The target is a thioredoxin-like fold domain-containing protein from Candidatus Hadarchaeia.

Target sequence: MADVRIEVFVAWPPTSQCKKLIDTVKKVVAEFGERIEVDIYYRGQPYPVEPTAGFIAARKTLFIPAILVDGKVLAEKELPTEETLREVIKNKLGVFT

Starting binder: NVIYRIRYLIRNPNRENRESRYRKRDGMRRVVREARRRAGDRAEVLEVLEMILDSAENVSEAGDDPEDIKALFDAAIELLRRLLGLLQ

Computed backbone of the complex, before any changes:
Amino acid sequence: MADVRIEVFVAWPPTSQCKKLIDTVKKVVAEFGERIEVDIYYRGQPYPVEPTAGFIAARKTLFIPAILVDGKVLAEKELPTEETLREVIKNKLGVFT
Amino acid sequence: NVIYRIRYLIRNPNRENRESRYRKRDGMRRVVREARRRAGDRAEVLEVLEMILDSAENVSEAGDDPEDIKALFDAAIELLRRLLGLLQ
């Protein structure tokens, strides 16, 4: 079972900014292996898995592209930096304990 | 008549500026409200209506990149054509 769950919410078809968020997430997550689950939701398509309660609560007001970590919004409309995303994941995994 | 509204939205791109895209979103939302009254319990129609609502939000949130705008509008038009086919 993954230790951290990332949810990515983008348009269908994805815009260039949506694609940038997806690429950023994939690049950073690769550093942590199978400890991170990444679920990508395309607004206008069926979702492949059951979203977190946090996503369901926020979905109606989110601006895309958006990213959530363990059901809490990290960023919407604007892309997080790779460093910001990496730091959030490390904190969740307890790497800095 | 919802059929005429769907055909109007398909024929009129409404992507010249941000205000036109908001009008497209609003027109798509109106079509969904009207078509829902005709849908009854037809799951296929209801699913397409939800996809059209999502597409309307995507259209209204499009940035300034012309290729992104075109792709979103093409997807919206495809959904509207699908709805048109289901209602006729």
């Amino acid at each position: 079972m993954a230790d951290v769950r990332i949810e990515v919410f983008v348009a269908w078809p994805p815009t260039s900014q949506c694609k940038k968020l997806i690429d950023t997430v994939k690049k950073v997550v690769a550093e942590f292996g199978e400890r991170i689950e990444v679920d990508i939701y395309y607004r206008g398509q069926p979702y492949p898995v059951e979203p977190t309660a946090g996503f369901i609560a926020a979905r109606k007001t989110l601006f895309i592209p958006a990213i959530l970590v363990d059901g809490k919004v990290l960023a919407e409309k604007e892309l997080p930096t790779e460093e910001t995303l990496r730091e959030v994941i490390k904190n969740k995994l307890g790497v800095f304990t | 008549n919802v059929i005429y509204r769907i055909r109007y939205l398909i024929r009129n791109p409404n992507r010249e500026n941000r205000e036109s895209r908001y009008r497209k979103r609003d027109g798509m939302r109106r079509v969904v409200r009207e078509a829902r009254r005709r849908a009854g319990d037809r799951a296929e129609v209801l699913e397409v209506l939800e996809m059209i609502l999502d597409s309307a939000e995507n259209v209204s949130e499009a940035g300034d990149d012309p290729e992104d705008i075109k792709a979103l509008f093409d997807a919206a038009i495809e959904l509207l054509r699908r709805l048109l086919g289901l209602l006729q």

All structures and binding effects described here come from computation, not from experiment.

## Mutant 1: N58Q/L72W

In the starting binder, Asn58 rests against target Ala11 and hydrogen-bonds to the Trp12 backbone and to both the backbone and side chain of Arg43. Binder Leu72 only grazes the target around Pro13. N58Q/L72W is predicted to weaken binding greatly, and no reliable binding mode emerges. Glutamine may carry the amide past its partners, or tryptophan may be too bulky; the double mutant cannot separate the two effects.

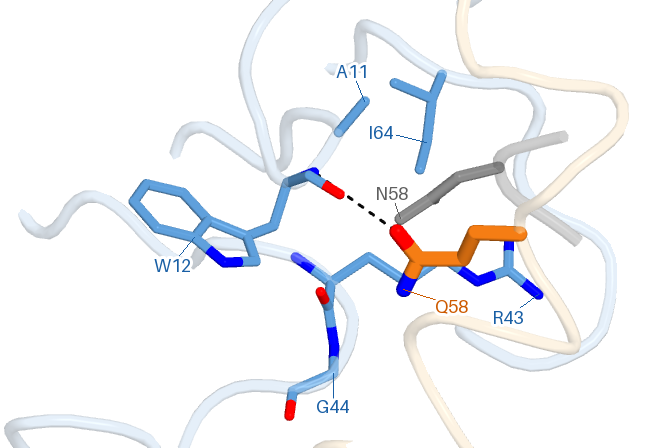
N58Q beside target Ala11, Trp12 and Arg43, with the old side chain gray, the new one orange and target residues blue. These views use one predicted model apiece and draw its polar contacts as dashes; the text counts only contacts that most of the models share.

## Mutant 2: D54L/E61D

Binder Asp54 lies against target Arg43 and Gly44, hydrogen-bonding to the latter's backbone. Binder Glu61 forms a salt bridge with target Arg43, contacts Phe63 and hydrogen-bonds to the Ile64 backbone. D54L/E61D is predicted to be tolerated, but brings no gain and is not kept. Leu54 preserves the packing and Asp61 the salt bridge. Hydrogen bonds to the target backbone at Trp12, Gly44 and Ile64 disappear, perhaps offset in part by a new one between binder Glu57 and target Arg43.

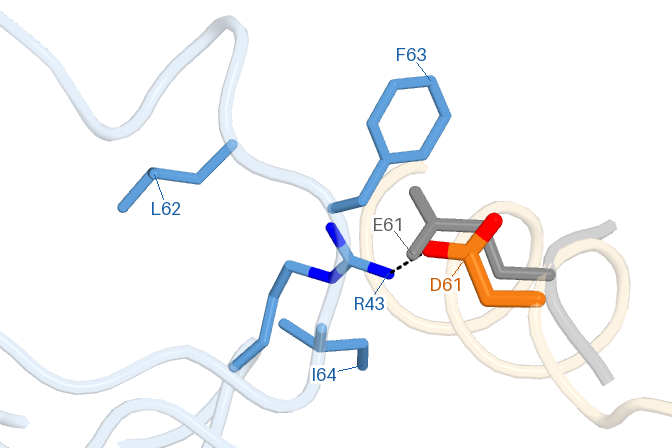
E61D with target Arg43, Phe63 and Ile64.

## Mutant 3: M51L/N58S/A71R

This mutant shortens the hydrogen-bonding Asn58 and replaces binder Met51 and Ala71, which brush target Gly44 and Pro13, respectively. It comes out far behind in the prediction, without a dependable placement on the target. Serine may be too short to bridge asparagine's partners, although the other mutations could contribute.

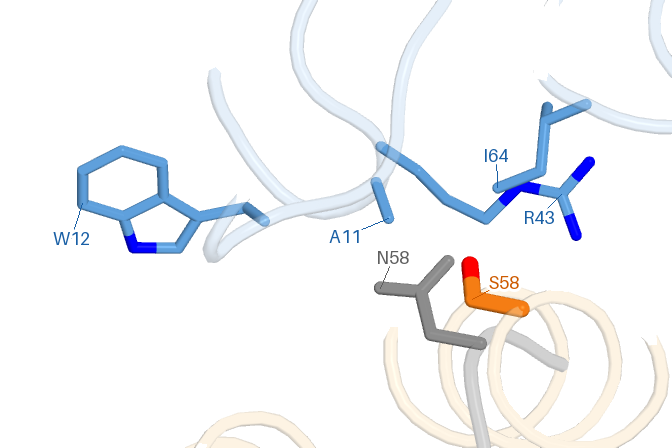
N58S near target Ala11, Trp12 and Arg43.

## Mutant 4: E57Y

Glu57, on the binder's third helix, makes only glancing contact with target Arg43. E57Y leaves predicted binding essentially unchanged and is not retained. Tyrosine engages Arg43 no more closely, though binder Leu72 settles against target Pro13. The negative charge at position 57 therefore seems dispensable.

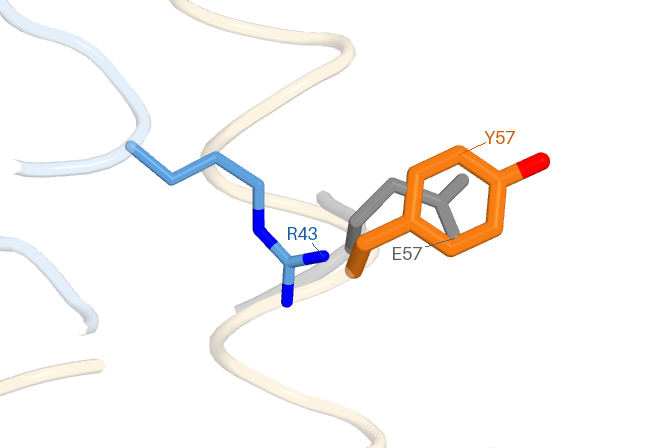
E57Y beside target Arg43.

## Mutant 5: D54A/E61Y/D68I

Three binder carboxylates are removed together: Asp54 and Glu61, both next to target Arg43, and Asp68, which contacts target Thr15 and hydrogen-bonds to the backbone and side chain of Ser16. The combination is predicted to be highly damaging, and no credible complex forms in the model. The likely cause is that none of the replacements can reproduce a carboxylate's polar interactions.

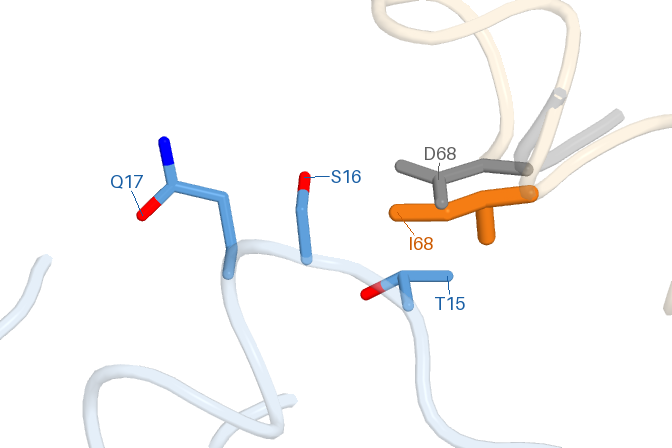
D68I overlaid on the earlier design's pose, near target Thr15, Ser16 and Gln17.

## Mutant 6: E57A/A62V

Binder Glu57 skims target Arg43, while Ala62, in a binder loop, has no consistent partner. E57A/A62V is predicted to strengthen binding and becomes the current lead. Ala57 sits against target Arg43, and Val62 just reaches Thr15. Binder Glu61 and Leu72 also gain packing against target Ile64 and Pro13, respectively. The surfaces may fit together more closely, but neither mutation can be credited alone.

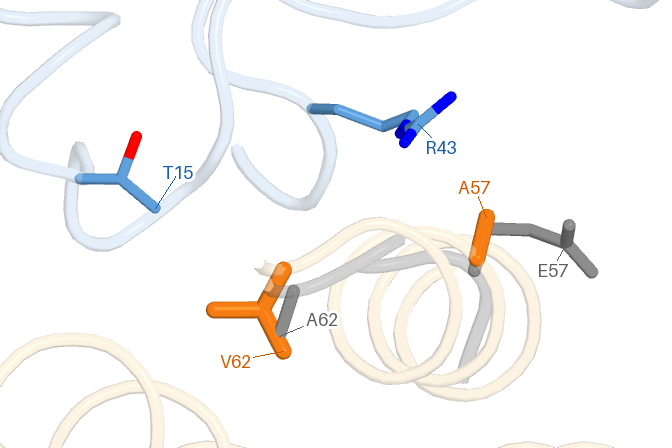
E57A/A62V with target Thr15 and Arg43.

## Mutant 7: N58L/E61D/D68E

In the current lead, Asn58 and Glu61 make polar contacts with target Arg43, and Asp68 does so with target Ser16. N58L/E61D/D68E falls far behind in the prediction, leaving the binder's position uncertain. Leucine has no side-chain hydrogen-bonding groups, and the two acidic exchanges preserve charge but alter reach. Because mutant 2 accommodates Asp61, suspicion falls mainly on the other two mutations.

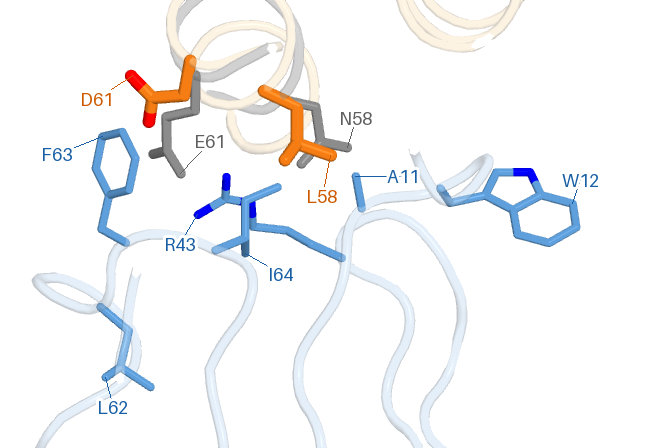
N58L and E61D superimposed on the earlier design's pose, near target Trp12, Arg43 and Ile64.

## Mutant 8: D68L

Here binder Asp68, the partner of target Thr15 and Ser16, is changed alone. D68L is predicted to weaken binding severely, and no convincing bound arrangement remains. Leucine is branched like aspartate, but its side chain cannot accept hydrogen bonds. This suggests that packing cannot substitute for the polar contacts with Ser16.

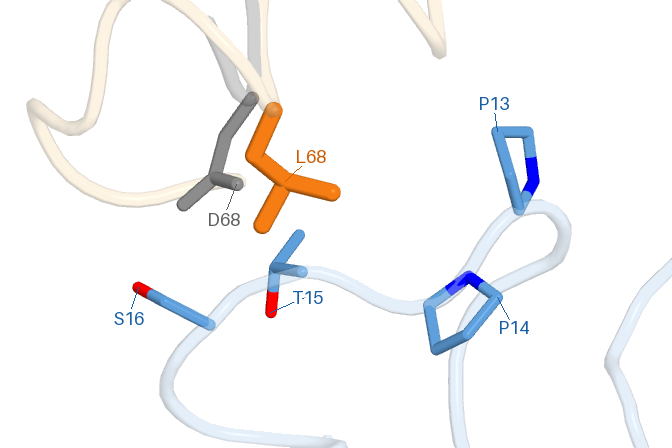
D68L placed on the earlier design's pose, beside target Pro13, Thr15 and Ser16.

## Mutant 9: N58S/V62A/A71E

Binder Asn58 hydrogen-bonds to target Arg43, whereas binder Val62 and Ala71 lightly touch target Thr15 and Pro13. Changing all three is predicted to be very damaging, with no trustworthy complex to inspect. N58S is shared with mutant 3, which points to the lost amide without isolating its effect.

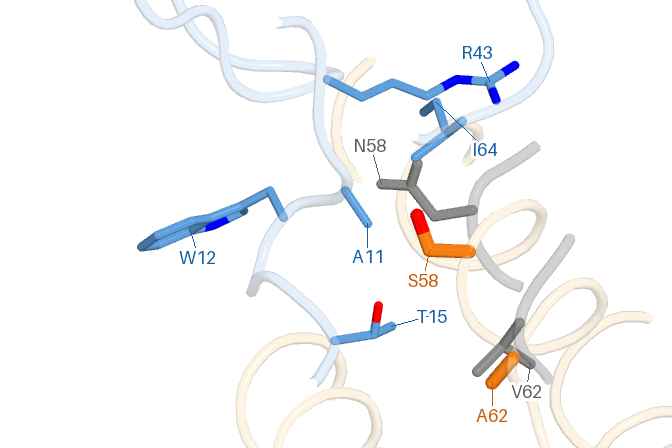
N58S and V62A with target Trp12, Thr15 and Arg43.

## Mutant 10: D54A/A75I

In the current lead, Asp54 adds a salt bridge with target Arg59 to its contacts with Arg43 and Gly44. Binder Ala75 scarcely reaches target Pro13. D54A/A75I comes out behind in the prediction. Ile75 does pack against Pro13, but Ala54 retains only the Arg43 contact, and binder Asn58 loses its hydrogen bond to the Arg43 backbone. The polar losses plausibly outweigh the added packing.

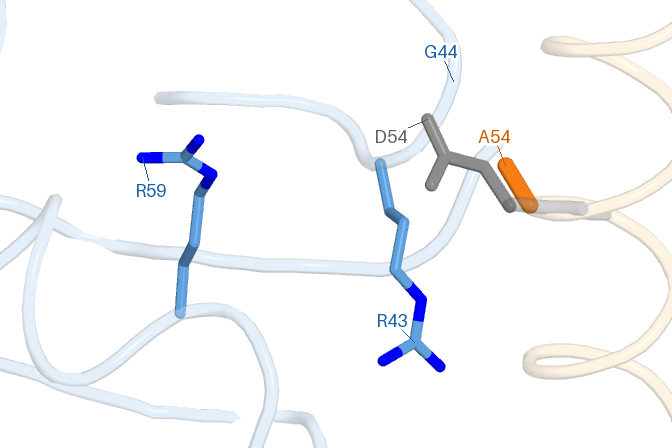
D54A among target Arg43, Gly44 and Arg59.

## Mutant 11: E61R

This mutation reverses the charge of binder Glu61, which pairs with target Arg43 and contacts Phe63 and Ile64. Predicted binding weakens sharply. The binder shifts, and Arg61 contacts target Thr61, Phe63 and Ile64, but the salt bridge is gone, and binder Asp54, Asn58 and Asp68 each lose a hydrogen bond. Binder Arg18 also meets target Phe63 and approaches the like-charged Lys77. One charge reversal thus appears to disturb the whole interface.

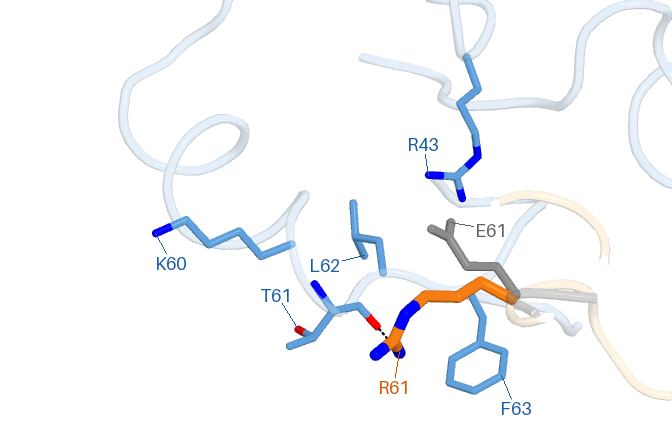
E61R near target Arg43, Thr61 and Phe63, with the old binder overlaid on the new pose.

## Mutant 12: M51N

Binder Met51 has only marginal contact with target Gly44. M51N is predicted to weaken binding. Asn51 touches Gly44 just as lightly, so the contacts do not explain the result. One possibility is that asparagine, a poorer helix former than methionine, supports this stretch of the third helix less well.

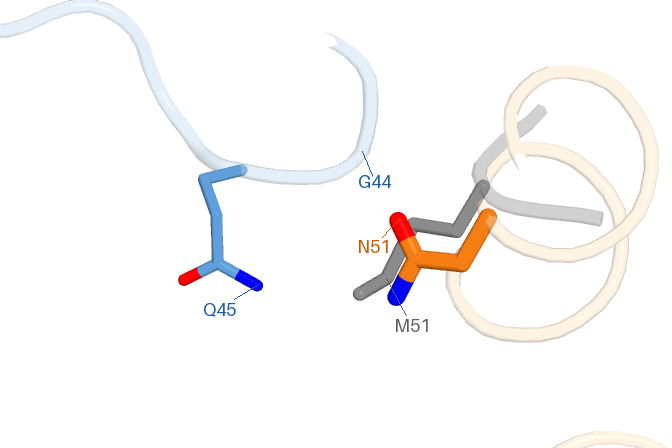
M51N beside target Gly44 and Gln45.

## Mutant 13: A75N

Ala75, on the binder's fourth helix, is barely within reach of target Pro13. A75N is predicted to be advantageous and joins E57A/A62V in the current lead. The larger side chain lies against the proline ring, and this packing probably accounts for the gain. Isoleucine reaches the same ring in mutant 10, where D54A may mask any benefit.

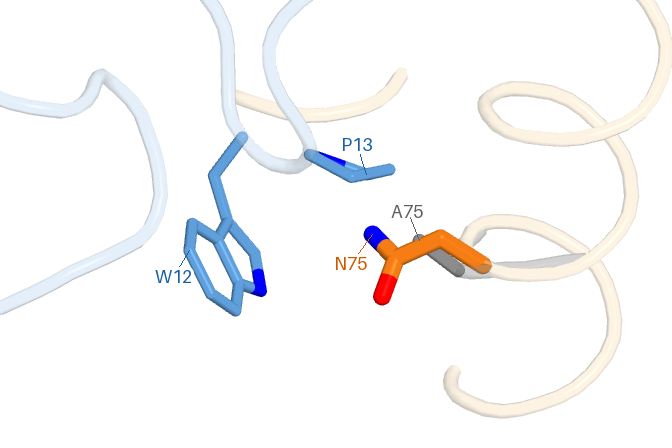
A75N with target Trp12 and Pro13.

## Mutant 14: D65L/D68P

Asp65, in a binder loop, grazes target Ser16, the residue to which binder Asp68 hydrogen-bonds. In the prediction, D65L/D68P comes out far behind and has no well-defined binding mode. Proline removes the carboxylate and may distort the fourth helix. Given mutant 8, losing Asp68 could be sufficient explanation.

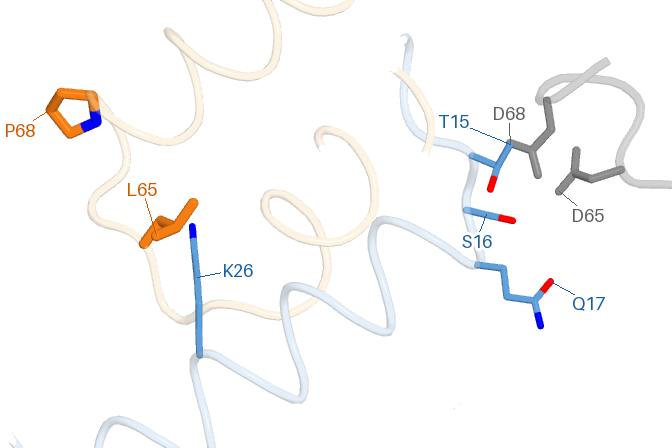
D65L/D68P laid over the earlier design's pose, near target Thr15, Ser16 and Gln17.

## Mutant 15: R7I/V62A/D65E

Arg7, on the binder's first helix, has no lasting target contact, while binder Val62 and Asp65 skim target Thr15 and Ser16. R7I/V62A/D65E comes out ahead in the prediction and becomes the current lead, restoring the original Ala62. The new residues engage the target no more than the old ones. Binder Asp54 even loses its salt bridge to target Arg59, and binder Ala57 loosens from Arg43, so the contacts leave this gain unexplained.

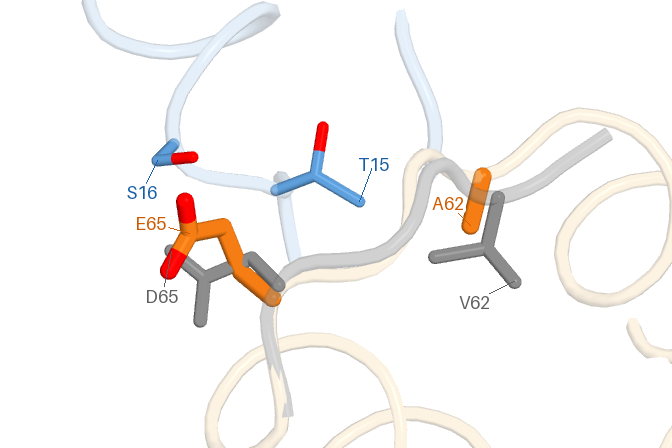
V62A and D65E beside target Thr15 and Ser16.

## Mutant 16: N58R/L72I

Binder Asn58 now hydrogen-bonds to target Trp12 and Arg43, and binder Leu72 rests on target Pro13. N58R/L72I is predicted to be severely damaging, and the binder cannot be placed reliably. A long, positive arginine probably suits neither the space asparagine occupies nor the neighboring Arg43. Isoleucine's different branching may add to the cost.

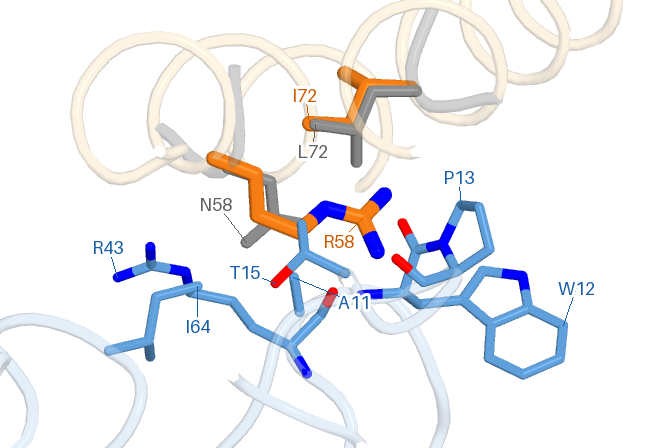
N58R/L72I overlaid on the earlier design's pose, with target Trp12, Pro13 and Arg43.

## Mutant 17: A57R/D68E

Binder Ala57 lightly contacts target Arg43, while binder Asp68 engages target Thr15 and Ser16. A57R/D68E is predicted to weaken binding greatly. Glu68 keeps the hydrogen bonds to Ser16 but packs only against Thr15, and binder Glu61 loses its packing with target Ile64. Arg57 hydrogen-bonds to the target backbone at Lys60 and Leu62, yet places its positive charge beside Arg43. Repulsion is a likely cause, although the longer acid may share responsibility.

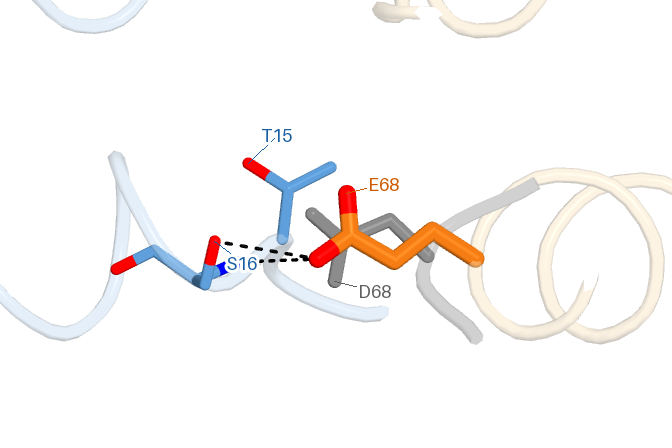
D68E next to target Thr15 and Ser16.

## What the target asks of a binder

The best design is mutant 15, which differs from the start by R7I/E57A/D65E/A75N and is predicted to bind far better.

Final binder: NVIYRIIYLIRNPNRENRESRYRKRDGMRRVVREARRRAGDRAEVLEVLEMILDSAANVSEAGDEPEDIKALFDNAIELLRRLLGLLQ

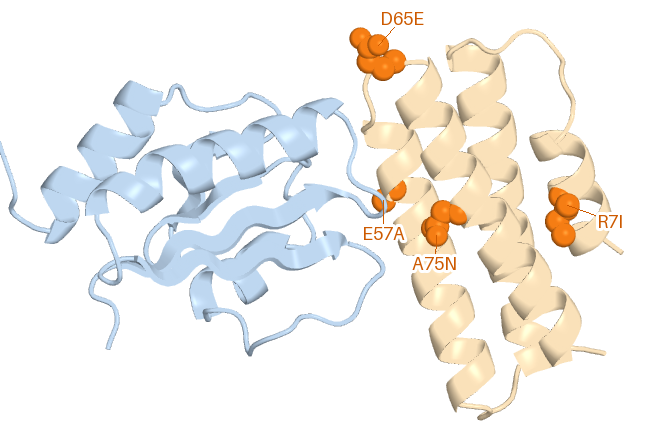
The final complex, with the target pale blue, the binder pale orange and side chains that differ from the start as orange spheres.

The predictions favor a precisely spaced set of polar side chains on the binder's third and fourth helices. Asn58 supplies a short amide for target Trp12 and Arg43; every mutant lacking it falls far behind, although it is never changed alone. Position 61 calls for an acid to pair with target Arg43, and glutamate also reaches the Ile64 backbone. Position 68 favors aspartate, facing target Ser16. Binder Asp54 adds a hydrogen bond to target Gly44, though leucine is tolerated there alongside E61D.

Around these anchors, the predictions favor packing against target Pro13, supplied by binder Leu72 and Asn75. Uncharged residues suit binder position 57, and methionine is preferred to asparagine at 51. Binder Ile7 and Glu65 belong to a favorable combination, but their separate roles are unknown. The changes to avoid are positive charge near target Arg43, nonpolar replacements for binder Asp68, and altered length or chemistry at binder Asn58.